# Mutating a minibinder against MoaE

The binder covers a mostly helical surface of the bacterial molybdenum cofactor biosynthesis protein MoaE, where nonpolar and charged side chains mingle beside neighbouring loops and strands. Every structure and binding outcome here is computed rather than measured.

Target sequence: MPEDNEKIFARITTSPLSADSAYQFCLSPENGAVNIFIGTVRNEFGGRPVEQIDYQAYPDMAEKILRTILQSACGQWPLNKVYAVHRIGLLKVTEASIVVAVGAGHRGEAFEACRWIMEAIKRDLPVWKKEFFADGSVEWQHAGATAISKK

Starting binder: DIDAENVKKIIRLIVKFFRENKDKEYRKYMVEFGKKRIEKAKEKGELSEADAEELEKLIKELEKEL

Predicted starting complex, target first:
Amino acid sequence: MPEDNEKIFARITTSPLSADSAYQFCLSPENGAVNIFIGTVRNEFGGRPVEQIDYQAYPDMAEKILRTILQSACGQWPLNKVYAVHRIGLLKVTEASIVVAVGAGHRGEAFEACRWIMEAIKRDLPVWKKEFFADGSVEWQHAGATAISKK
Amino acid sequence: DIDAENVKKIIRLIVKFFRENKDKEYRKYMVEFGKKRIEKAKEKGELSEADAEELEKLIKELEKEL
Repeated sequence: MPEDNEKIFARITTSPLSADSAYQFCLSPENGAVNIFIGTVRNEFGGRPVEQIDYQAYPDMAEKILRTILQSACGQWPLNKVYAVHRIGLLKVTEASIVVAVGAGHRGEAFEACRWIMEAIKRDLPVWKKEFFADGSVEWQHAGATAISKK
Repeated sequence: DIDAENVKKIIRLIVKFFRENKDKEYRKYMVEFGKKRIEKAKEKGELSEADAEELEKLIKELEKEL
């Protein structure tokens, strides 16, 4: 990925996510904190039982937007390592859809930046999800904001 | 302002991806996504009126190309 550097790792993948890979990327002598957020598939949405979710994206676009979000975080806090990987494809309940990790000198920056990154992902990352409900119904929506139909 | 610069970067990426891919459905999605992102930014106070107008013009130009 030619836009990556030693500080930033951003990917869209069909493979299972690894919090350990995020942790290992963020290890640095300069870091006194690594904060990791893992977003997982829940067994319900809006009170309705969910069995699985199909996440979809245009990978090249989504990856560049994800990288832009991480770059913006690095412009706001003194961060040493930032990592974000979003999984697409079919995910079962409990599987991780997103892993975000931030390595910083101190915990305050790591907490603040990780929270900001997740909110920016929910707002700006163009990922859709098709939710497969236990009653057999299926619905599409944007992962973090207003639903955008995809047919 | 860091919020405004984030929105501008996202919109510029949308323009870039629109120009790189001629698929009509892909392009319609880019325009719709851009419009919604600007609308959200205005709602949250992340953009000045001048910045919002400039970004809206960019999206409108793409919409004419659909």

The binder's first helix lies along the target's Met61, Lys64, Ile65 and Thr68, while its second reaches the target's Tyr58, Pro126 and Asp124. Each variant is made from, and compared with, the best design so far. Mutations always refer to the binder.

## Variant 1: R37P

Binder Arg37, in the second helix, forms a salt bridge with the target's Asp124 and rests against its like-charged Arg123. With proline here, predicted binding is reduced, and the model finds no reliable pose. Proline cannot make the salt bridge and tends to disrupt helices, so either effect could be responsible.

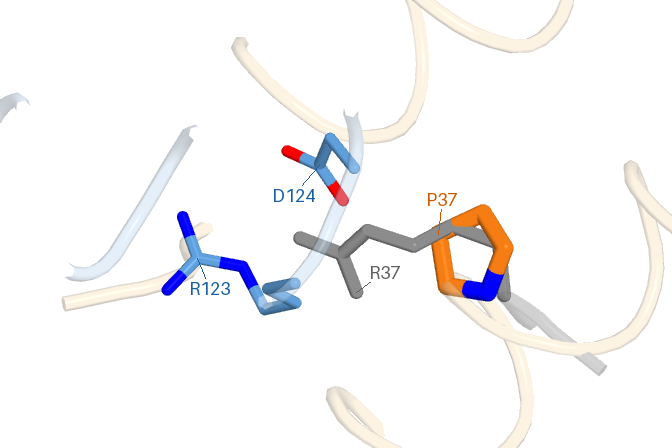
R37P overlaid on the earlier pose near Arg123 and Asp124, with the old side chain gray, the new one orange and target residues blue. In every panel, a dashed line is a polar contact in that particular model; a bond that most other predictions lack is treated as absent in the text.

## Variant 2: I10R and R37Y

Binder Ile10, in the first helix, packs against the target's Ile65 and Asp124, the latter also Arg37's salt-bridge partner. The modelled interaction gets weaker, again without a dependable pose. Tyrosine keeps bulk but loses the charge, while arginine brings charge to a partly nonpolar spot; both may hurt.

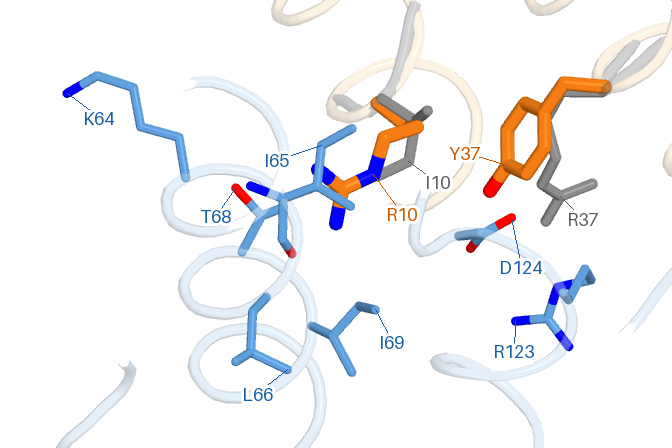
I10R and R37Y overlaid on the earlier pose, with target residues including Ile65, Arg123 and Asp124.

## Variant 3: L13I and Y26A

Binder Leu13 touches the target's Lys64, Ile65 and Thr68, and Tyr26, in the second helix, leans on its Tyr58. Predicted binding is greatly improved, and both mutations are carried forward. Ile13 keeps Lys64 and Ile65 but leaves Thr68, while Ala26 still meets Tyr58. Removing the ring may let the helix settle more comfortably, though the contacts do not explain the gain or assign it to either mutation.

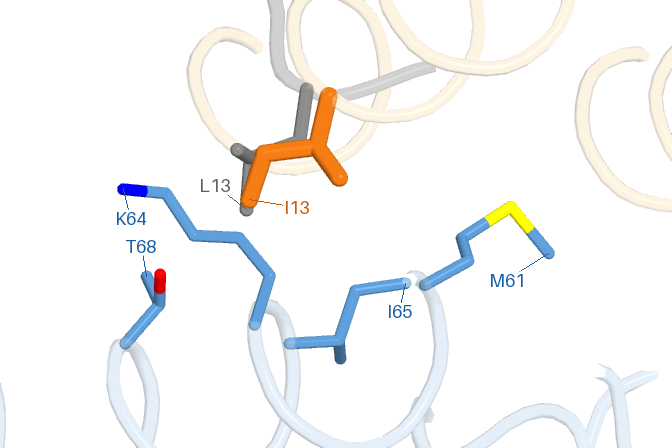
L13I beside target Met61, Lys64, Ile65 and Thr68.

## Variant 4: N6L

Binder Asn6, early in the first helix, hydrogen-bonds to the target's Ser72. The leucine variant is much more likely to bind, by the model, and becomes the best design so far. Leu6 packs against the target's Thr68 and Trp116. Burying nonpolar surface beside the tryptophan probably outweighs a hydrogen bond that water could also supply.

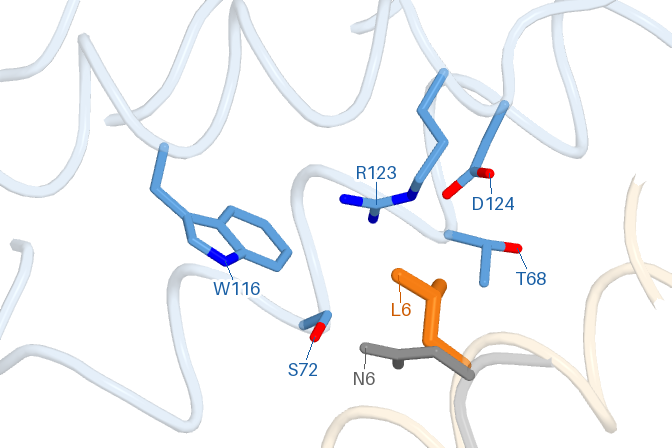
N6L among target residues including Thr68, Ser72 and Trp116.

## Variant 5: K9L and F17T

In the binder's first helix, Lys9 rests on the target's Thr68, and Phe17 spans its Asp60, Met61 and Lys64. The modelled interaction gets much weaker. Leu9 still touches Thr68, but Thr17 reaches only Met61, and the binder shifts, bringing its Phe33 against the target's His142. Threonine may be too short, although losing Lys9 could also matter.

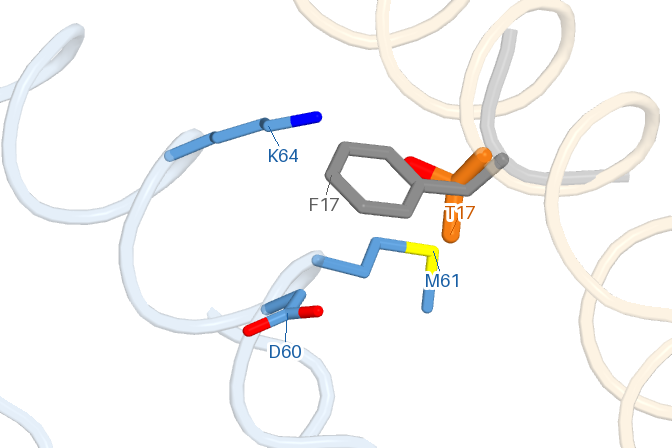
F17T with target Asp60, Met61 and Lys64.

## Variant 6: K9R and E25S

Binder Lys9 contacts the target's Thr68, while Glu25, in the second helix, only grazes its Tyr58. Predicted binding falls sharply. Arg9 merely brushes the target's Ile65 and Thr68, and Ser25 its Trp140. The pose slips, and despite some new packing, binder Leu6 loses Trp116 and Ile10 loses Ile65. Those losses may explain the decline, but which mutation triggers them is unclear.

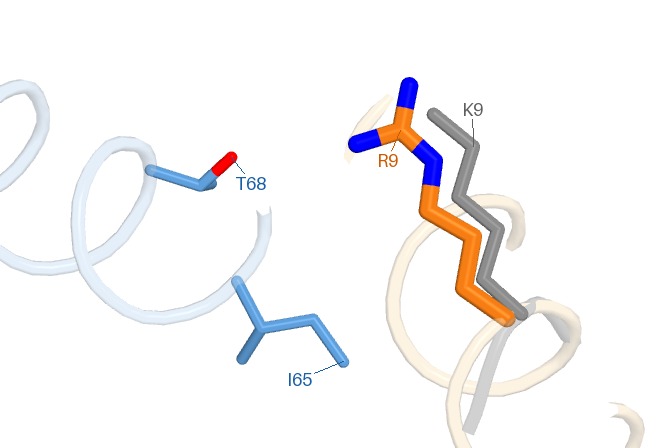
K9R near target Ile65 and Thr68, with the old binder overlaid on the new pose.

## Variant 7: Y29F and F33Y

Two rings on the binder's second helix change: Tyr29 packs against the target's Tyr58, Pro126 and Trp128, and Phe33 against its Asp124, Leu125 and Pro126. By the model, this variant is far less likely to bind. It docks differently, with Phe29 on the target's Trp128, Trp140, Gln141 and His142, and Tyr33 on His142. Removing one hydroxyl and adding another seems enough to unsettle this helix.

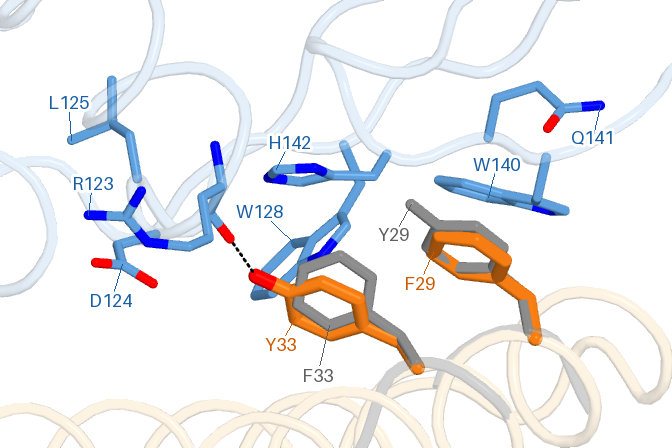
Y29F and F33Y with target residues including Trp128, Trp140 and His142, the old binder overlaid on the new pose.

## Variant 8: A26F and M30L

Binder Ala26 touches the target's Tyr58 and hydrogen-bonds to it through the backbone; Met30, a turn along, packs on its Met61. Predicted binding is greatly reduced. In a different pose, Phe26 meets the target's Met1, Pro2 and Lys64, and Leu30 has no lasting partner. A ring may prevent the close approach to Tyr58, or branched leucine may fit worse than flexible methionine.

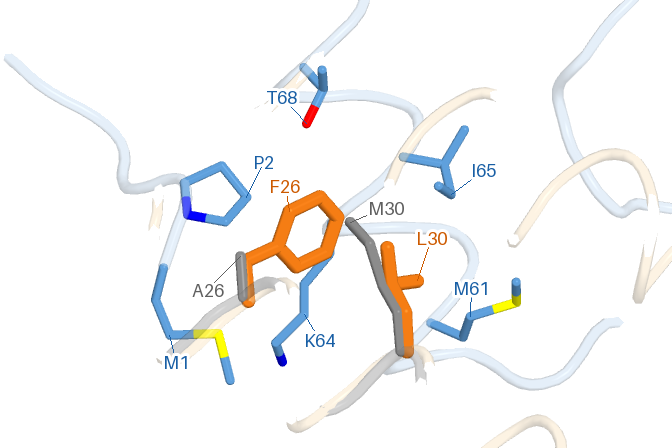
A26F and M30L with target residues including Met1, Pro2 and Lys64, the old binder overlaid on the new pose.

## Variant 9: Y29Q and M30Q

Binder Tyr29 and Met30 together cover the target's Tyr58, Met61, Pro126 and Trp128. With two glutamines, the modelled interaction weakens greatly. The binder relocates, placing Gln29 on the target's Trp140 and Gln30 on its Trp128. Polar amides are probably poor partners for the largely nonpolar patch they leave.

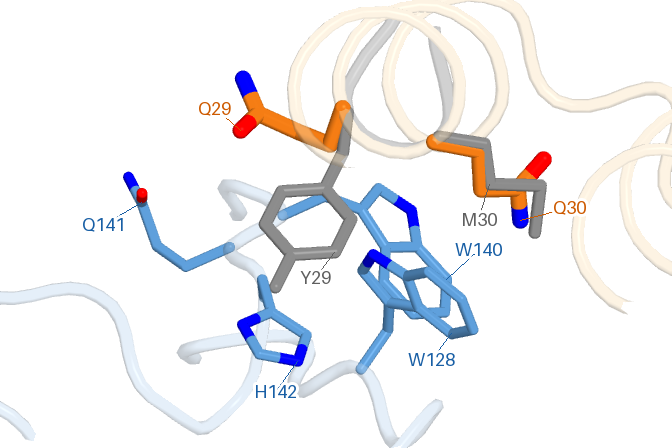
Y29Q and M30Q near target Trp128, Trp140, Gln141 and His142, with the old binder overlaid on the new pose.

## Variant 10: A26D and F33L

Binder Ala26 sits against the target's Tyr58, and Phe33 lies along its Asp124, Leu125 and Pro126. Predicted binding drops steeply, and no convincing pose emerges. Aspartate may be costly to strip of water so near Tyr58, but this variant cannot separate that from the loss of the Phe33 ring.

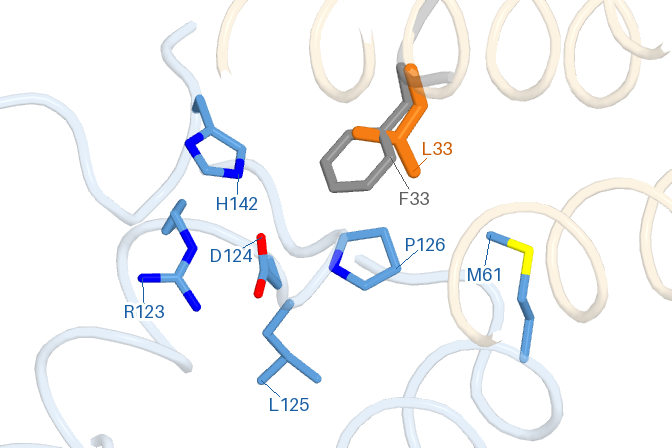
F33L overlaid on the earlier pose, with target residues including Met61, Asp124 and Pro126.

## Variant 11: I13R and Y29N

Binder Ile13 packs against the target's Lys64 and Ile65, and Tyr29 against its Tyr58, Pro126 and Trp128. The model rates this variant much less likely to bind. Arg13 trades Ile65 for Met61 and stays beside the like-charged Lys64. Asn29 hydrogen-bonds to Tyr58 but reaches neither Pro126 nor Trp128. Repulsion and lost ring packing could both contribute.

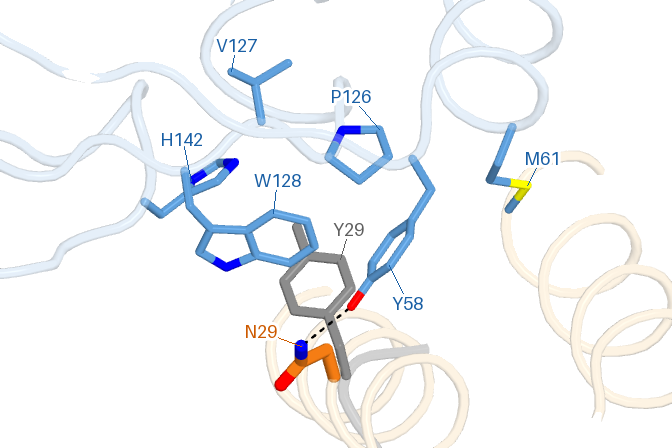
Y29N with target residues including Tyr58, Pro126 and Trp128.

## Variant 12: F17E and F33L

Binder Phe17 covers the target's Asp60, Met61 and Lys64, while Phe33 contacts its Asp124, Leu125 and Pro126. Predicted binding is improved, and both mutations join the best design so far. Glu17 keeps those neighbours and adds a salt bridge to Lys64, while Leu33 nestles against the target's Met61, Pro126 and Ile148. Either could supply the gain. Since leucine is tolerated here, A26D becomes the likelier culprit in variant 10.

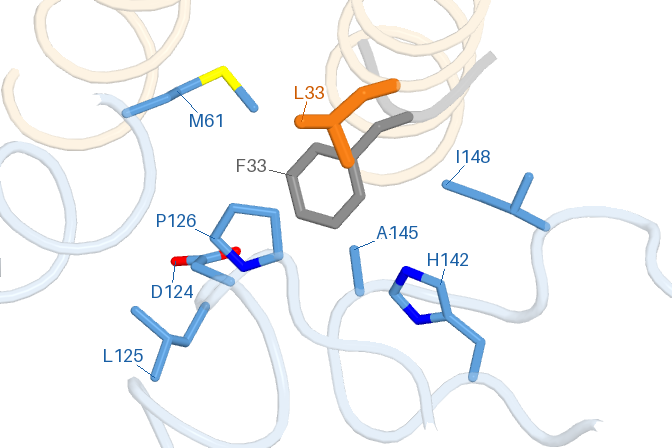
F33L among target residues including Met61, Pro126 and Ile148.

## Variant 13: I2Q and R37G

At opposite ends of the binder's contact region, Ile2 touches the target's Gln76 and Arg37 pairs with its Asp124. The modelled interaction becomes far weaker, with no trustworthy pose. Glycine removes the salt bridge and can loosen a helix, echoing the earlier Arg37 replacements, though I2Q may share the blame.

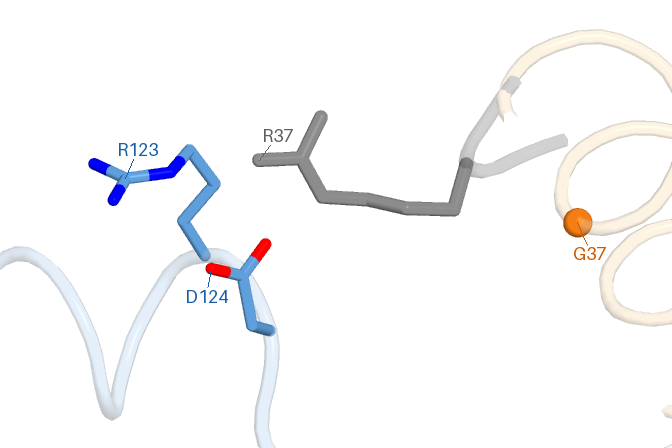
R37G beside target Arg123 and Asp124.

## Variant 14: I10V and Y29R

Binder Ile10 contacts the target's Ile65 and Asp124. Tyr29 now packs on the target's Tyr58, Met61, Pro126 and Trp128 and hydrogen-bonds to its His142. Predicted binding is reduced. Val10 retains both partners, whereas Arg29 keeps only Tyr58 and Trp128. The missing tyrosine looks the likelier cause, although valine's smaller size may count too.

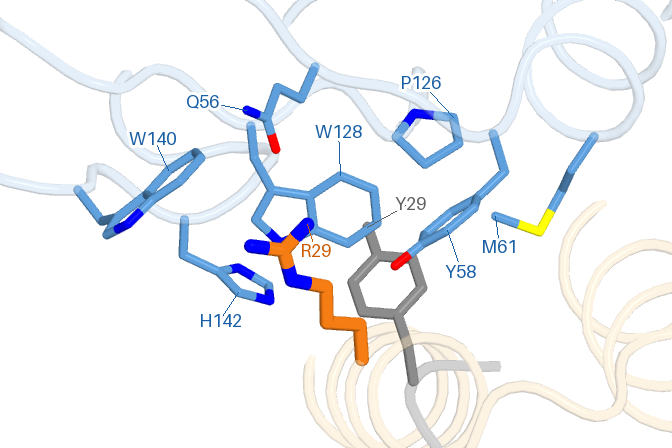
Y29R with target residues including Tyr58, Pro126, Trp128 and His142.

## Variant 15: M30W and L33Y

Binder Met30 and Leu33 both touch the target's Met61, with Leu33 also reaching its Pro126 and Ile148. Binding becomes less likely, by the model. Trp30 stays on Met61. Tyr33 loses Ile148 but gains the target's Ile65, Ala147 and a hydrogen bond to the Asp124 backbone. Binder Tyr29 loses Met61, hinting that the larger rings crowd this area.

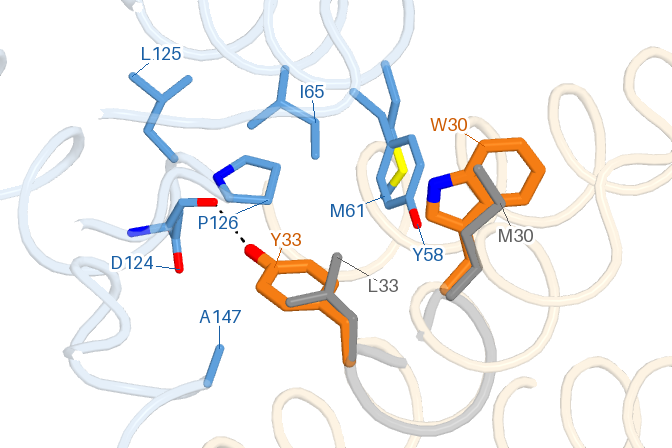
M30W and L33Y with target residues including Met61, Ile65, Asp124 and Pro126.

## Variant 16: K9H and E17M

Binder Lys9 lies on the target's Thr68, and Glu17 forms a salt bridge with its Lys64. The modelled interaction is much weaker. His9 adds a hydrogen bond to Thr68, and Met17 preserves glutamate's packing but cannot pair with the charge. The lost salt bridge is a plausible cause, yet every variant replacing Lys9 has also fared poorly.

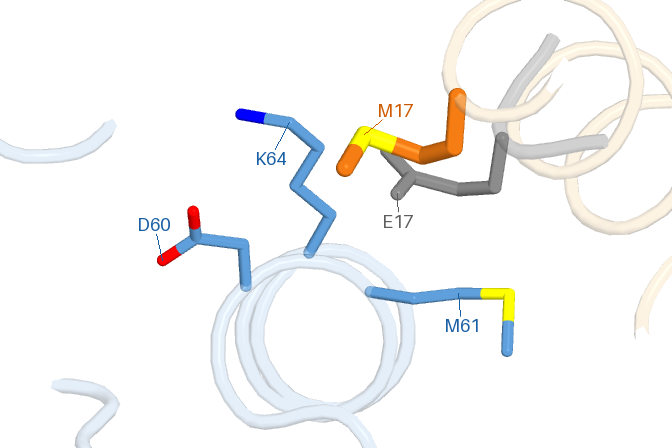
E17M beside target Asp60, Met61 and Lys64.

## The best design

Variant 12 is the overall best, carrying N6L, L13I, F17E, Y26A and F33L. Its predicted binding is far better than the starting binder's, and its interface is modelled with confidence.

Final binder: DIDAELVKKIIRIIVKEFRENKDKEARKYMVELGKKRIEKAKEKGELSEADAEELEKLIKELEKEL

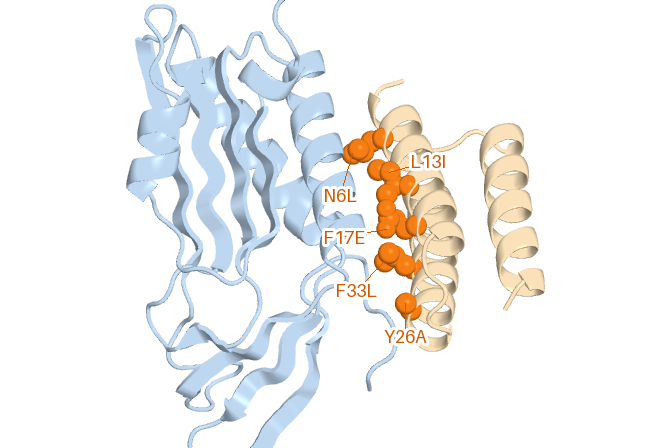
The whole final complex, with the target pale blue, the binder pale orange and side chains that differ from the start as orange spheres.

## What this target wants

On the binder's first helix, the predictions favor nonpolar side chains: Leu6 against the target's Trp116, the one gain traced to a single mutation, and Ile10 and Ile13 against its Ile65. On the second helix, they favor a small Ala26 beside the target's Tyr58, Tyr29 across its Pro126 and Trp128, and moderately sized Met30 and Leu33 around its Met61.

Complementary charges are favored at the edges: binder Glu17, joined by Glu20, pairs with the target's Lys64, and Arg37 with its Asp124.

The predictions argue against replacing binder Lys9, Tyr29 or Arg37, placing arginine at 10 or 13, putting bulk or negative charge at 26, and enlarging 30 and 33 together. Most of these lessons come from paired mutations, so claims about individual positions remain inferences.